# Nanobody changes against a Magnetococcales anti-anti-sigma factor

Target, the anti-anti-sigma factor from a Magnetococcales bacterium: MIKLNEQGNGSYEIVLSKSFDFENLNDFKTYLQKVTEDKAKQLSINFGQVEYIDSSALGMLMLAKHETDMSHCELRLCNVKNGHAKDVLHLVKFNQLFTIQES

Starting nanobody, numbered sequentially along the chain: QVQLVESGGGLVQPGGSLRLSCAASGFTFSSALMNWYRQVPGQGLEWVTSILSSGFPNYADSVKGRFTVSRDNPKSTVSLQMNSLKPEDTGVYYCMAILFTRPITQHWGQGTQVTVSS

Folding the sequences together gives this model.
Amino acid sequence: MIKLNEQGNGSYEIVLSKSFDFENLNDFKTYLQKVTEDKAKQLSINFGQVEYIDSSALGMLMLAKHETDMSHCELRLCNVKNGHAKDVLHLVKFNQLFTIQES
Amino acid sequence: QVQLVESGGGLVQPGGSLRLSCAASGFTFSSALMNWYRQVPGQGLEWVTSILSSGFPNYADSVKGRFTVSRDNPKSTVSLQMNSLKPEDTGVYYCMAILFTRPITQHWGQGTQVTVSS
Repeated sequence: MIKLNEQGNGSYEIVLSKSFDFENLNDFKTYLQKVTEDKAKQLSINFGQVEYIDSSALGMLMLAKHETDMSHCELRLCNVKNGHAKDVLHLVKFNQLFTIQES
Repeated sequence: QVQLVESGGGLVQPGGSLRLSCAASGFTFSSALMNWYRQVPGQGLEWVTSILSSGFPNYADSVKGRFTVSRDNPKSTVSLQMNSLKPEDTGVYYCMAILFTRPITQHWGQGTQVTVSS
């Protein structure tokens, strides 16, 4: 289950689960809406536990980019480690669209 | 069995346009990530563009503003409109599908030749 953390000073973090897929869509949209409604300055999406992503995950990341761009919120993908998720992000060239902090 | 068949390549002068098409079969097209790659003489395989199942496109810097990718999910086709073509765009263009199986799989077409020459 994915989680939203308020980190203070206008910073938020969405902590992703082991599988980041279609089943996370409703929670992800809800968290993203709160982040933008609160006028967050920074949003981090934490991939530290992620082992699998699907096509819906890519769509959710694009939604986050659009919404944070519109609200002038800095978006980062963090704790992206070697494995399936990193390989997919690089294969689709999301490393050119997103600020990715790899571990 | 997955099949990807590219068409629409040819010889064109610099500044010209071509439209490539990729006909897909043997998989759920609407859920696949579709891509165009090219093999440029003397350079390895180069990514050109991707289009998500939602229709959201992403482009290599070298083609932004000149190339437009689109998909028609009901017809299981991906198209690449190439405008303002340059000699450095010469190569064999491949359609590639990423299927989100476990593990993911990649499937390639046979390619179509694009030659930009005066």

All structures and binding effects here come from computation, not from measurement.

## Leu33 to Val

Binding is evaluated for Leu33 to Val in CDR1, and the prediction is that it helps greatly. Leucine rests against the target's Val92, while the shorter valine only grazes that residue and the target's Leu58. The contacts don't explain the gain, though a smaller side chain may let its neighbours settle better. This candidate becomes the reference, the design that new changes are made on and compared with.

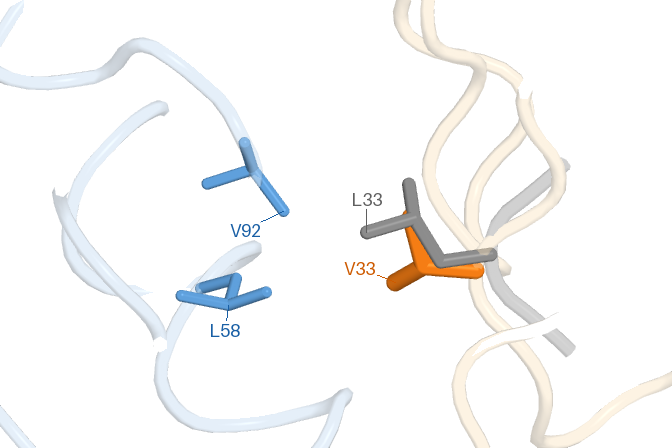
Leu33 to Val beside target Leu58 and Val92, with the old side chain gray, the new one orange and target residues blue. In every panel, a dashed line is a polar contact in that particular model; the description keeps to bonds found in a majority of the models.

## Phe100 to Met

For Phe100 to Met in CDR3, the binding outlook is likely negative. Phenylalanine lies against the target's Asp54, Ser55, Leu58 and Val88. Methionine makes a backbone hydrogen bond to target Tyr52 but no longer touches Leu58.

The binder's Val33 closes in on target Val92, yet two hydrogen bonds disappear: binder Ser31 to target Ser55, and binder Asn58 to the backbone of target Val92. A slim, flexible chain may fill this spot less well than the ring.

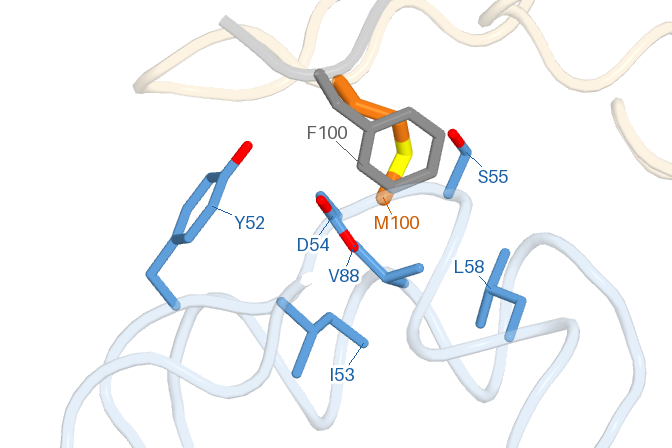
Phe100 to Met with target Tyr52, Asp54, Ser55, Leu58 and Val88.

## Gln106 to Arg

Gln106 to Arg, also in CDR3, is predicted to be a wash. Both side chains lean on the target's Leu91, plausibly through their carbon stems, and the new charge finds no evident partner. The binder's Asn58 loses its hydrogen bond to target Val92. The reference keeps glutamine.

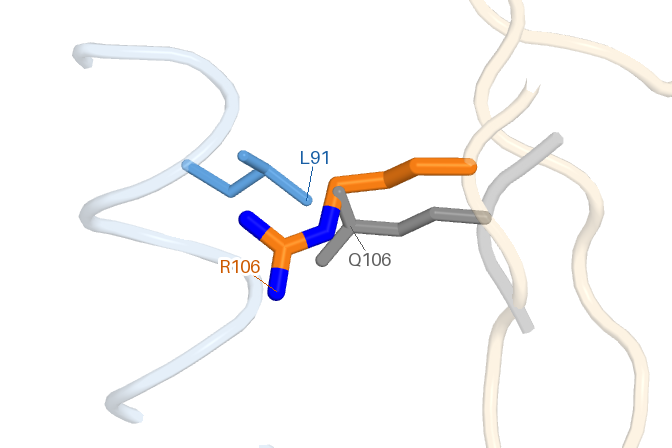
Gln106 to Arg next to target Leu91.

## Val33 to Arg

With Val33 to Arg, binding drops sharply, per the model. Valine sits at the edge of the target's Leu58 and Val92, whereas the arginine candidate has no reliable placement to read contacts from. A long, charged side chain probably fits badly among these hydrophobic residues.

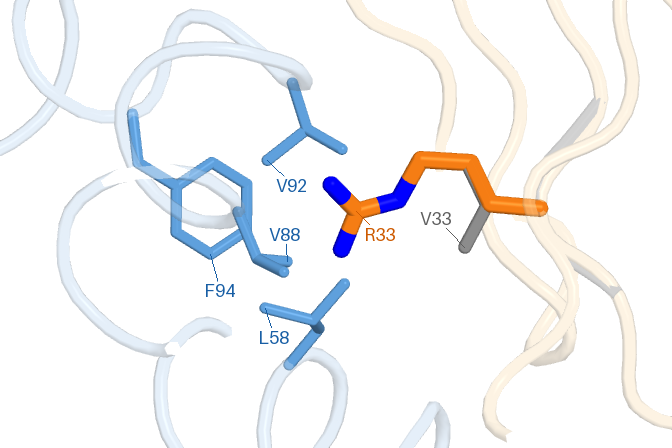
Val33 to Arg laid onto the earlier design's pose, with target Leu58, Val88, Val92 and Phe94.

## Ser50 to Glu and Leu52 to Pro

The prediction places Ser50 to Glu with Leu52 to Pro, both in CDR2, far below the reference. Serine had brushed the target's Val92, and leucine had nestled against its Leu58 and Phe94. Now the model cannot settle on a complex. Glutamate may bury a charge, and proline may distort the loop, but the two effects can't be separated.

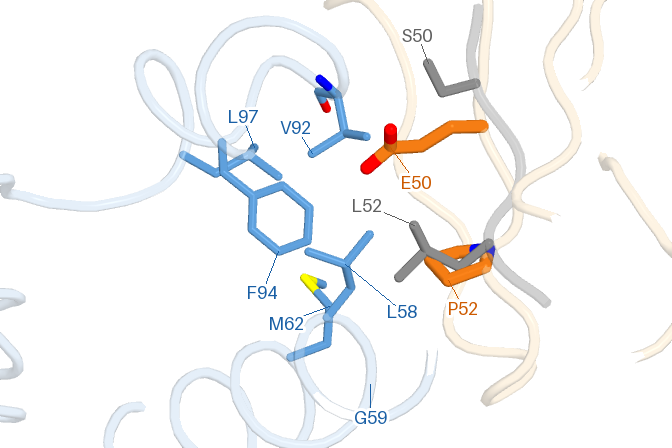
Ser50 to Glu and Leu52 to Pro near target Leu58, Met62, Val92 and Phe94.

## Ile104 to Pro

Ile104 to Pro in CDR3 neither helps nor hurts predicted binding. Isoleucine touches the target's Val88, and proline adds its Tyr52 and His84. The binder's Tyr37 gains a hydrogen bond to the backbone of target Leu91, while its Ser50 and Pro103 meet target Val92 and His84, respectively.

Against that, the binder's Ser31 and Asn58 lose their hydrogen bonds, and its Phe100 leaves target Leu58. The gains and losses seem to cancel, and isoleucine stays.

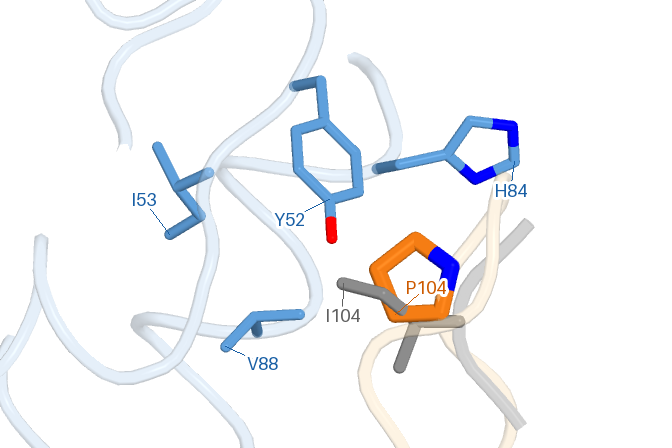
Ile104 to Pro with target Tyr52, His84 and Val88.

## Phe100 to Leu

The expected effect of Phe100 to Leu on binding is negative. Like methionine, leucine keeps the target's Asp54, Ser55 and Val88 and hydrogen bonds to its Tyr52 through the backbone, but misses its Leu58. Again the binder's Val33 gains contact with target Val92 while its Asn58 loses the hydrogen bond there. In this setting, the ring's reach appears useful.

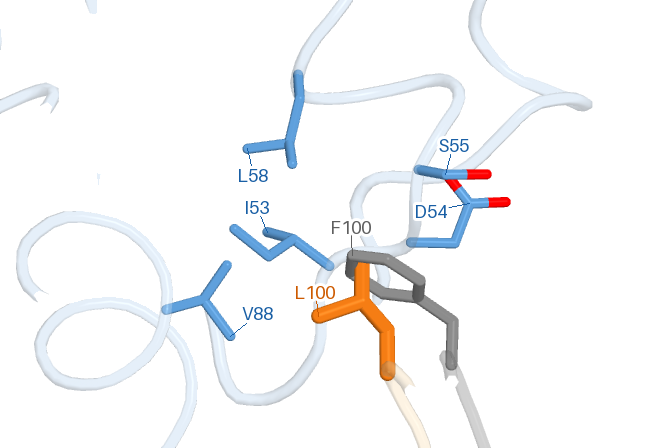
Phe100 to Leu with target Asp54, Ser55, Leu58 and Val88.

## Asn58 to Tyr

Asn58 to Tyr in CDR2 is likely an improvement. Asparagine hydrogen bonds to the backbone of the target's Val92 and touches its Leu97. Tyrosine does both and also lies against target Val92 and Phe94. It seems suited to a hydrophobic patch with an exposed backbone group, since it offers both a ring and a polar tip. This is the new reference.

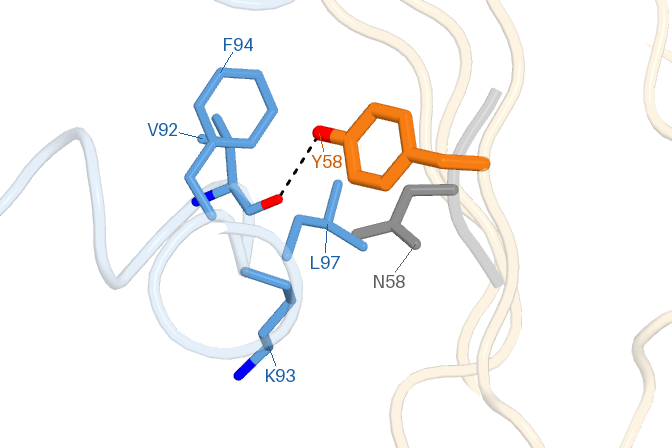
Asn58 to Tyr with target Val92, Phe94 and Leu97.

## Tyr58 to Thr

Try Tyr58 to Thr, and modelled binding falls. Threonine retains only the target's Leu97, giving up the hydrogen bond and the contacts with Val92 and Phe94. It is probably too short to span the patch. A new hydrogen bond from binder Ser53 to target Ser55, and closer contact between binder Met96 and target Leu91, don't make up the difference.

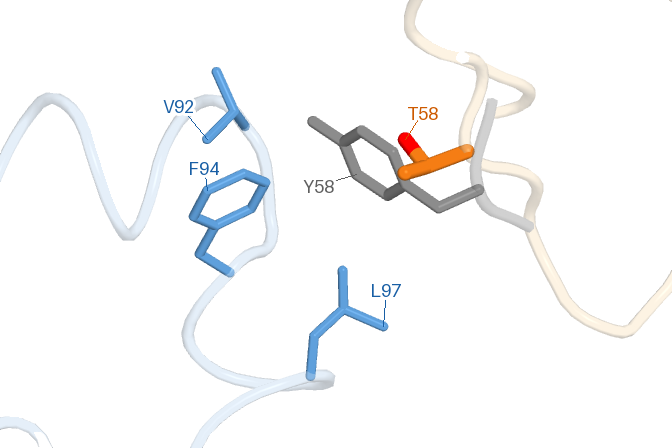
Tyr58 to Thr with target Val92, Phe94 and Leu97.

## Leu52 to Phe

Computation puts Leu52 to Phe well below the reference. Leucine fits among the target's Leu58, Met62 and Phe94, but phenylalanine yields no trustworthy binding mode. Both are hydrophobic, so the likely problem is shape: the rigid ring may need more room than this site has.

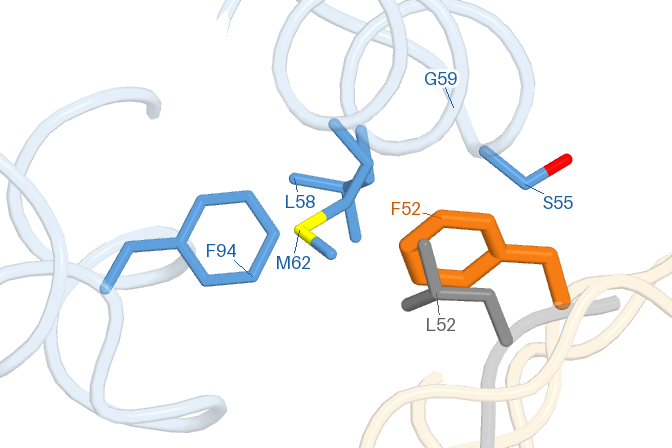
Leu52 to Phe among target Leu58, Gly59, Met62 and Phe94.

## Met96 to Pro and Phe100 to Tyr

Together, Met96 to Pro and Phe100 to Tyr in CDR3 are predicted to hurt binding badly. Methionine had skimmed the target's Leu91, and phenylalanine had covered its Asp54, Ser55, Leu58 and Val88. The candidate's position on the target is now uncertain. Proline could disrupt the strand entering the loop, or the added hydroxyl could crowd the interface, so neither change can be singled out.

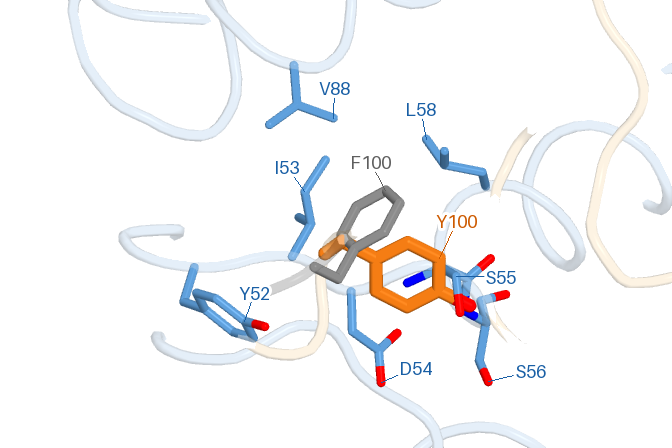
Phe100 to Tyr laid onto the earlier design's pose, with target Asp54, Ser55, Leu58 and Val88.

## Tyr58 to Phe

The binding forecast for Tyr58 to Phe is unfavorable. The ring still meets the target's Val92, Phe94 and Leu97, but the hydrogen bond to the Val92 backbone is gone. Since only a hydroxyl is removed, this is good evidence that tyrosine's polar tip contributes.

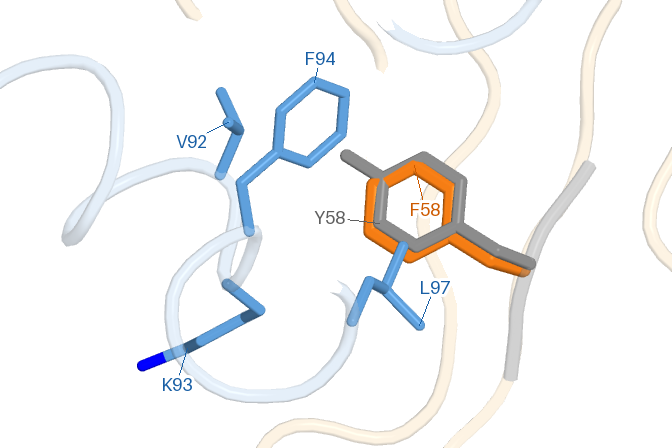
Tyr58 to Phe with target Val92, Phe94 and Leu97.

## Tyr58 to Leu

Tyr58 to Leu is likely a setback. Of tyrosine's partners on the target, leucine keeps only Phe94, and it makes no hydrogen bond. The binder's Ile104 also slips away from target His84. Hydrophobicity alone appears insufficient, and tyrosine stays.

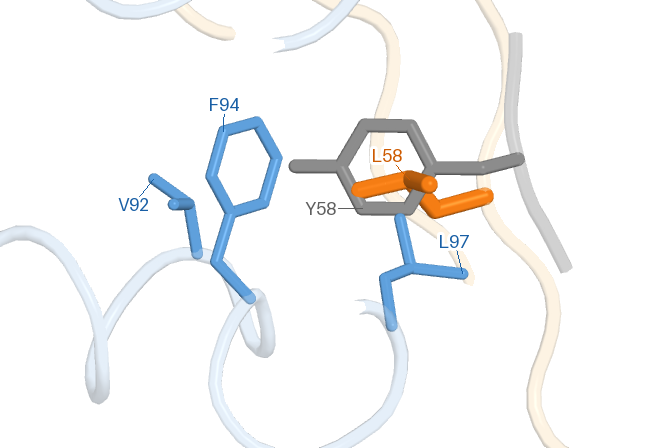
Tyr58 to Leu with target Val92, Phe94 and Leu97.

## Leu52 to Ile and Gln106 to Arg

With Leu52 to Ile and Gln106 to Arg combined, binding rises, per the model. Isoleucine meets the same target residues as leucine (Leu58, Met62 and Phe94), and arginine replaces glutamine against target Leu91. The one added contact is binder Val33 with target Val92.

Arginine alone was neutral on an earlier reference, which hints that isoleucine's branching fits better. Isoleucine is never tested alone, though, so the gain belongs to the pair. Both carry into the new reference.

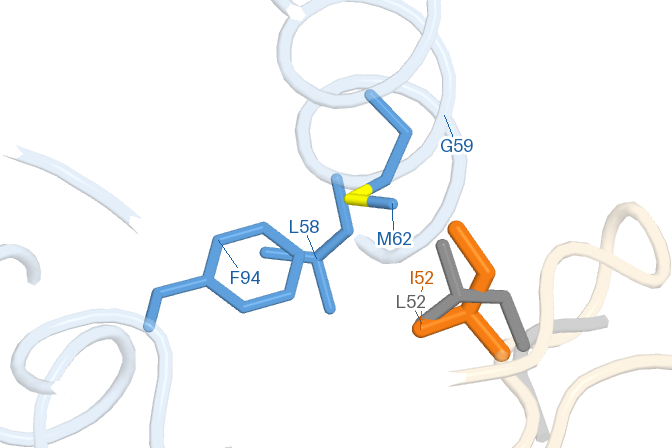
Leu52 to Ile among target Leu58, Gly59, Met62 and Phe94.

## Arg106 to Trp

Modelling places Arg106 to Trp far below the reference. Arginine lies along the target's Leu91, while tryptophan leaves no dependable complex. Glutamine and arginine are both flexible and polar at the tip, so a bulky, rigid indole may be hard to accommodate here.

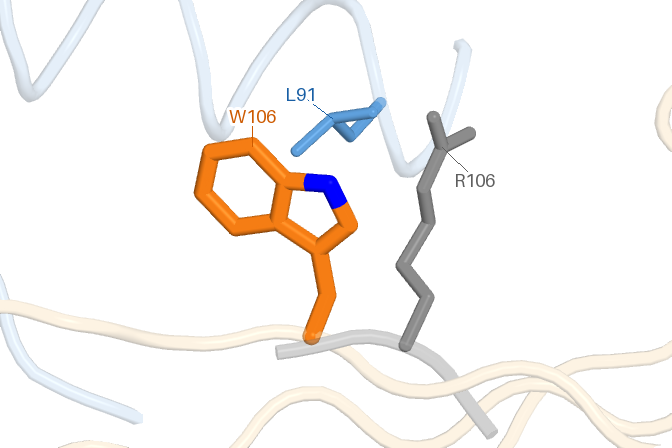
Arg106 to Trp next to target Leu91.

## Phe100 to Leu on the updated reference

Evaluated on this reference, Phe100 to Leu neither helps nor hurts predicted binding. This time leucine keeps all of phenylalanine's target partners: Asp54, Ser55, Val88 and, notably, Leu58. That may be why the earlier penalty disappears, and it shows how a change can depend on the surrounding sequence. The reference keeps phenylalanine.

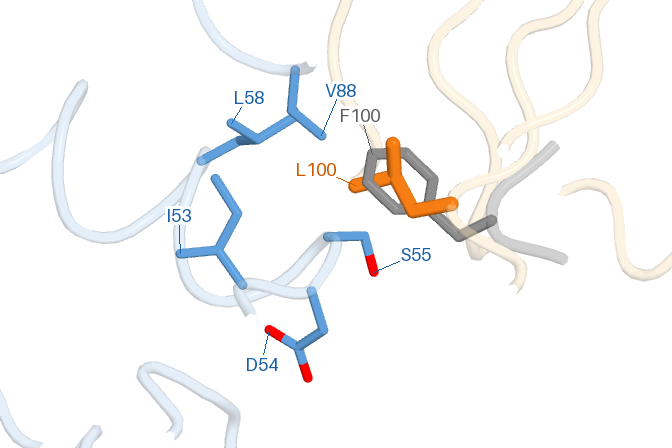
Phe100 to Leu with target Asp54, Ser55, Leu58 and Val88.

## What this target wants from a binder

The best design overall carries Leu33 to Val, Leu52 to Ile, Asn58 to Tyr and Gln106 to Arg. Its interface is confidently modelled, and it is predicted to bind far better than the start.

Final sequence: QVQLVESGGGLVQPGGSLRLSCAASGFTFSSAVMNWYRQVPGQGLEWVTSIISSGFPYYADSVKGRFTVSRDNPKSTVSLQMNSLKPEDTGVYYCMAILFTRPITRHWGQGTQVTVSS

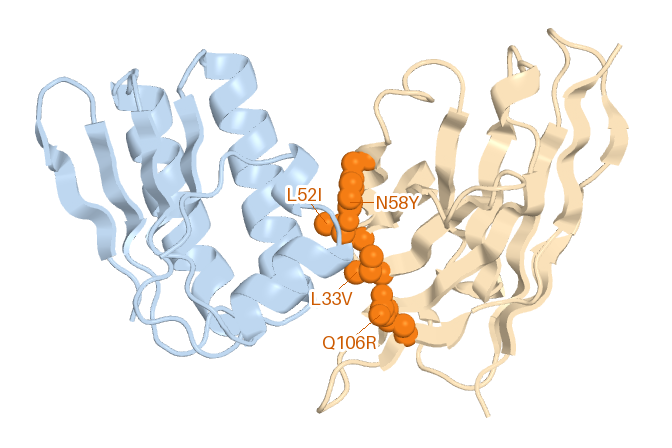
The final complex, with the target pale blue, the binder pale orange and side chains that differ from the start as orange spheres.

The predictions favor closely fitted hydrophobic side chains over the target's helical surface. At binder position 33, that means a small valine beside target Val92. Position 52 suits a branched aliphatic residue against target Leu58, Met62 and Phe94. Position 58 does best with tyrosine, which covers target Val92, Phe94 and Leu97 while hydrogen bonding to the backbone.

In CDR3, position 100 favors a side chain that reaches target Leu58 as well as Val88: phenylalanine, or leucine in the final setting. Position 104 tolerates isoleucine or proline, and position 106 takes a flexible glutamine or arginine along target Leu91. The binder's Trp47, Phe56, Ile98 and Arg102 complete the interface but are untested.

The predictions argue against arginine at 33, bulky rings at 52 or 106, methionine at 100, and giving up either the ring or the hydroxyl at 58. They also disfavor Glu50 with Pro52, and Pro96 with Tyr100, though only as pairs.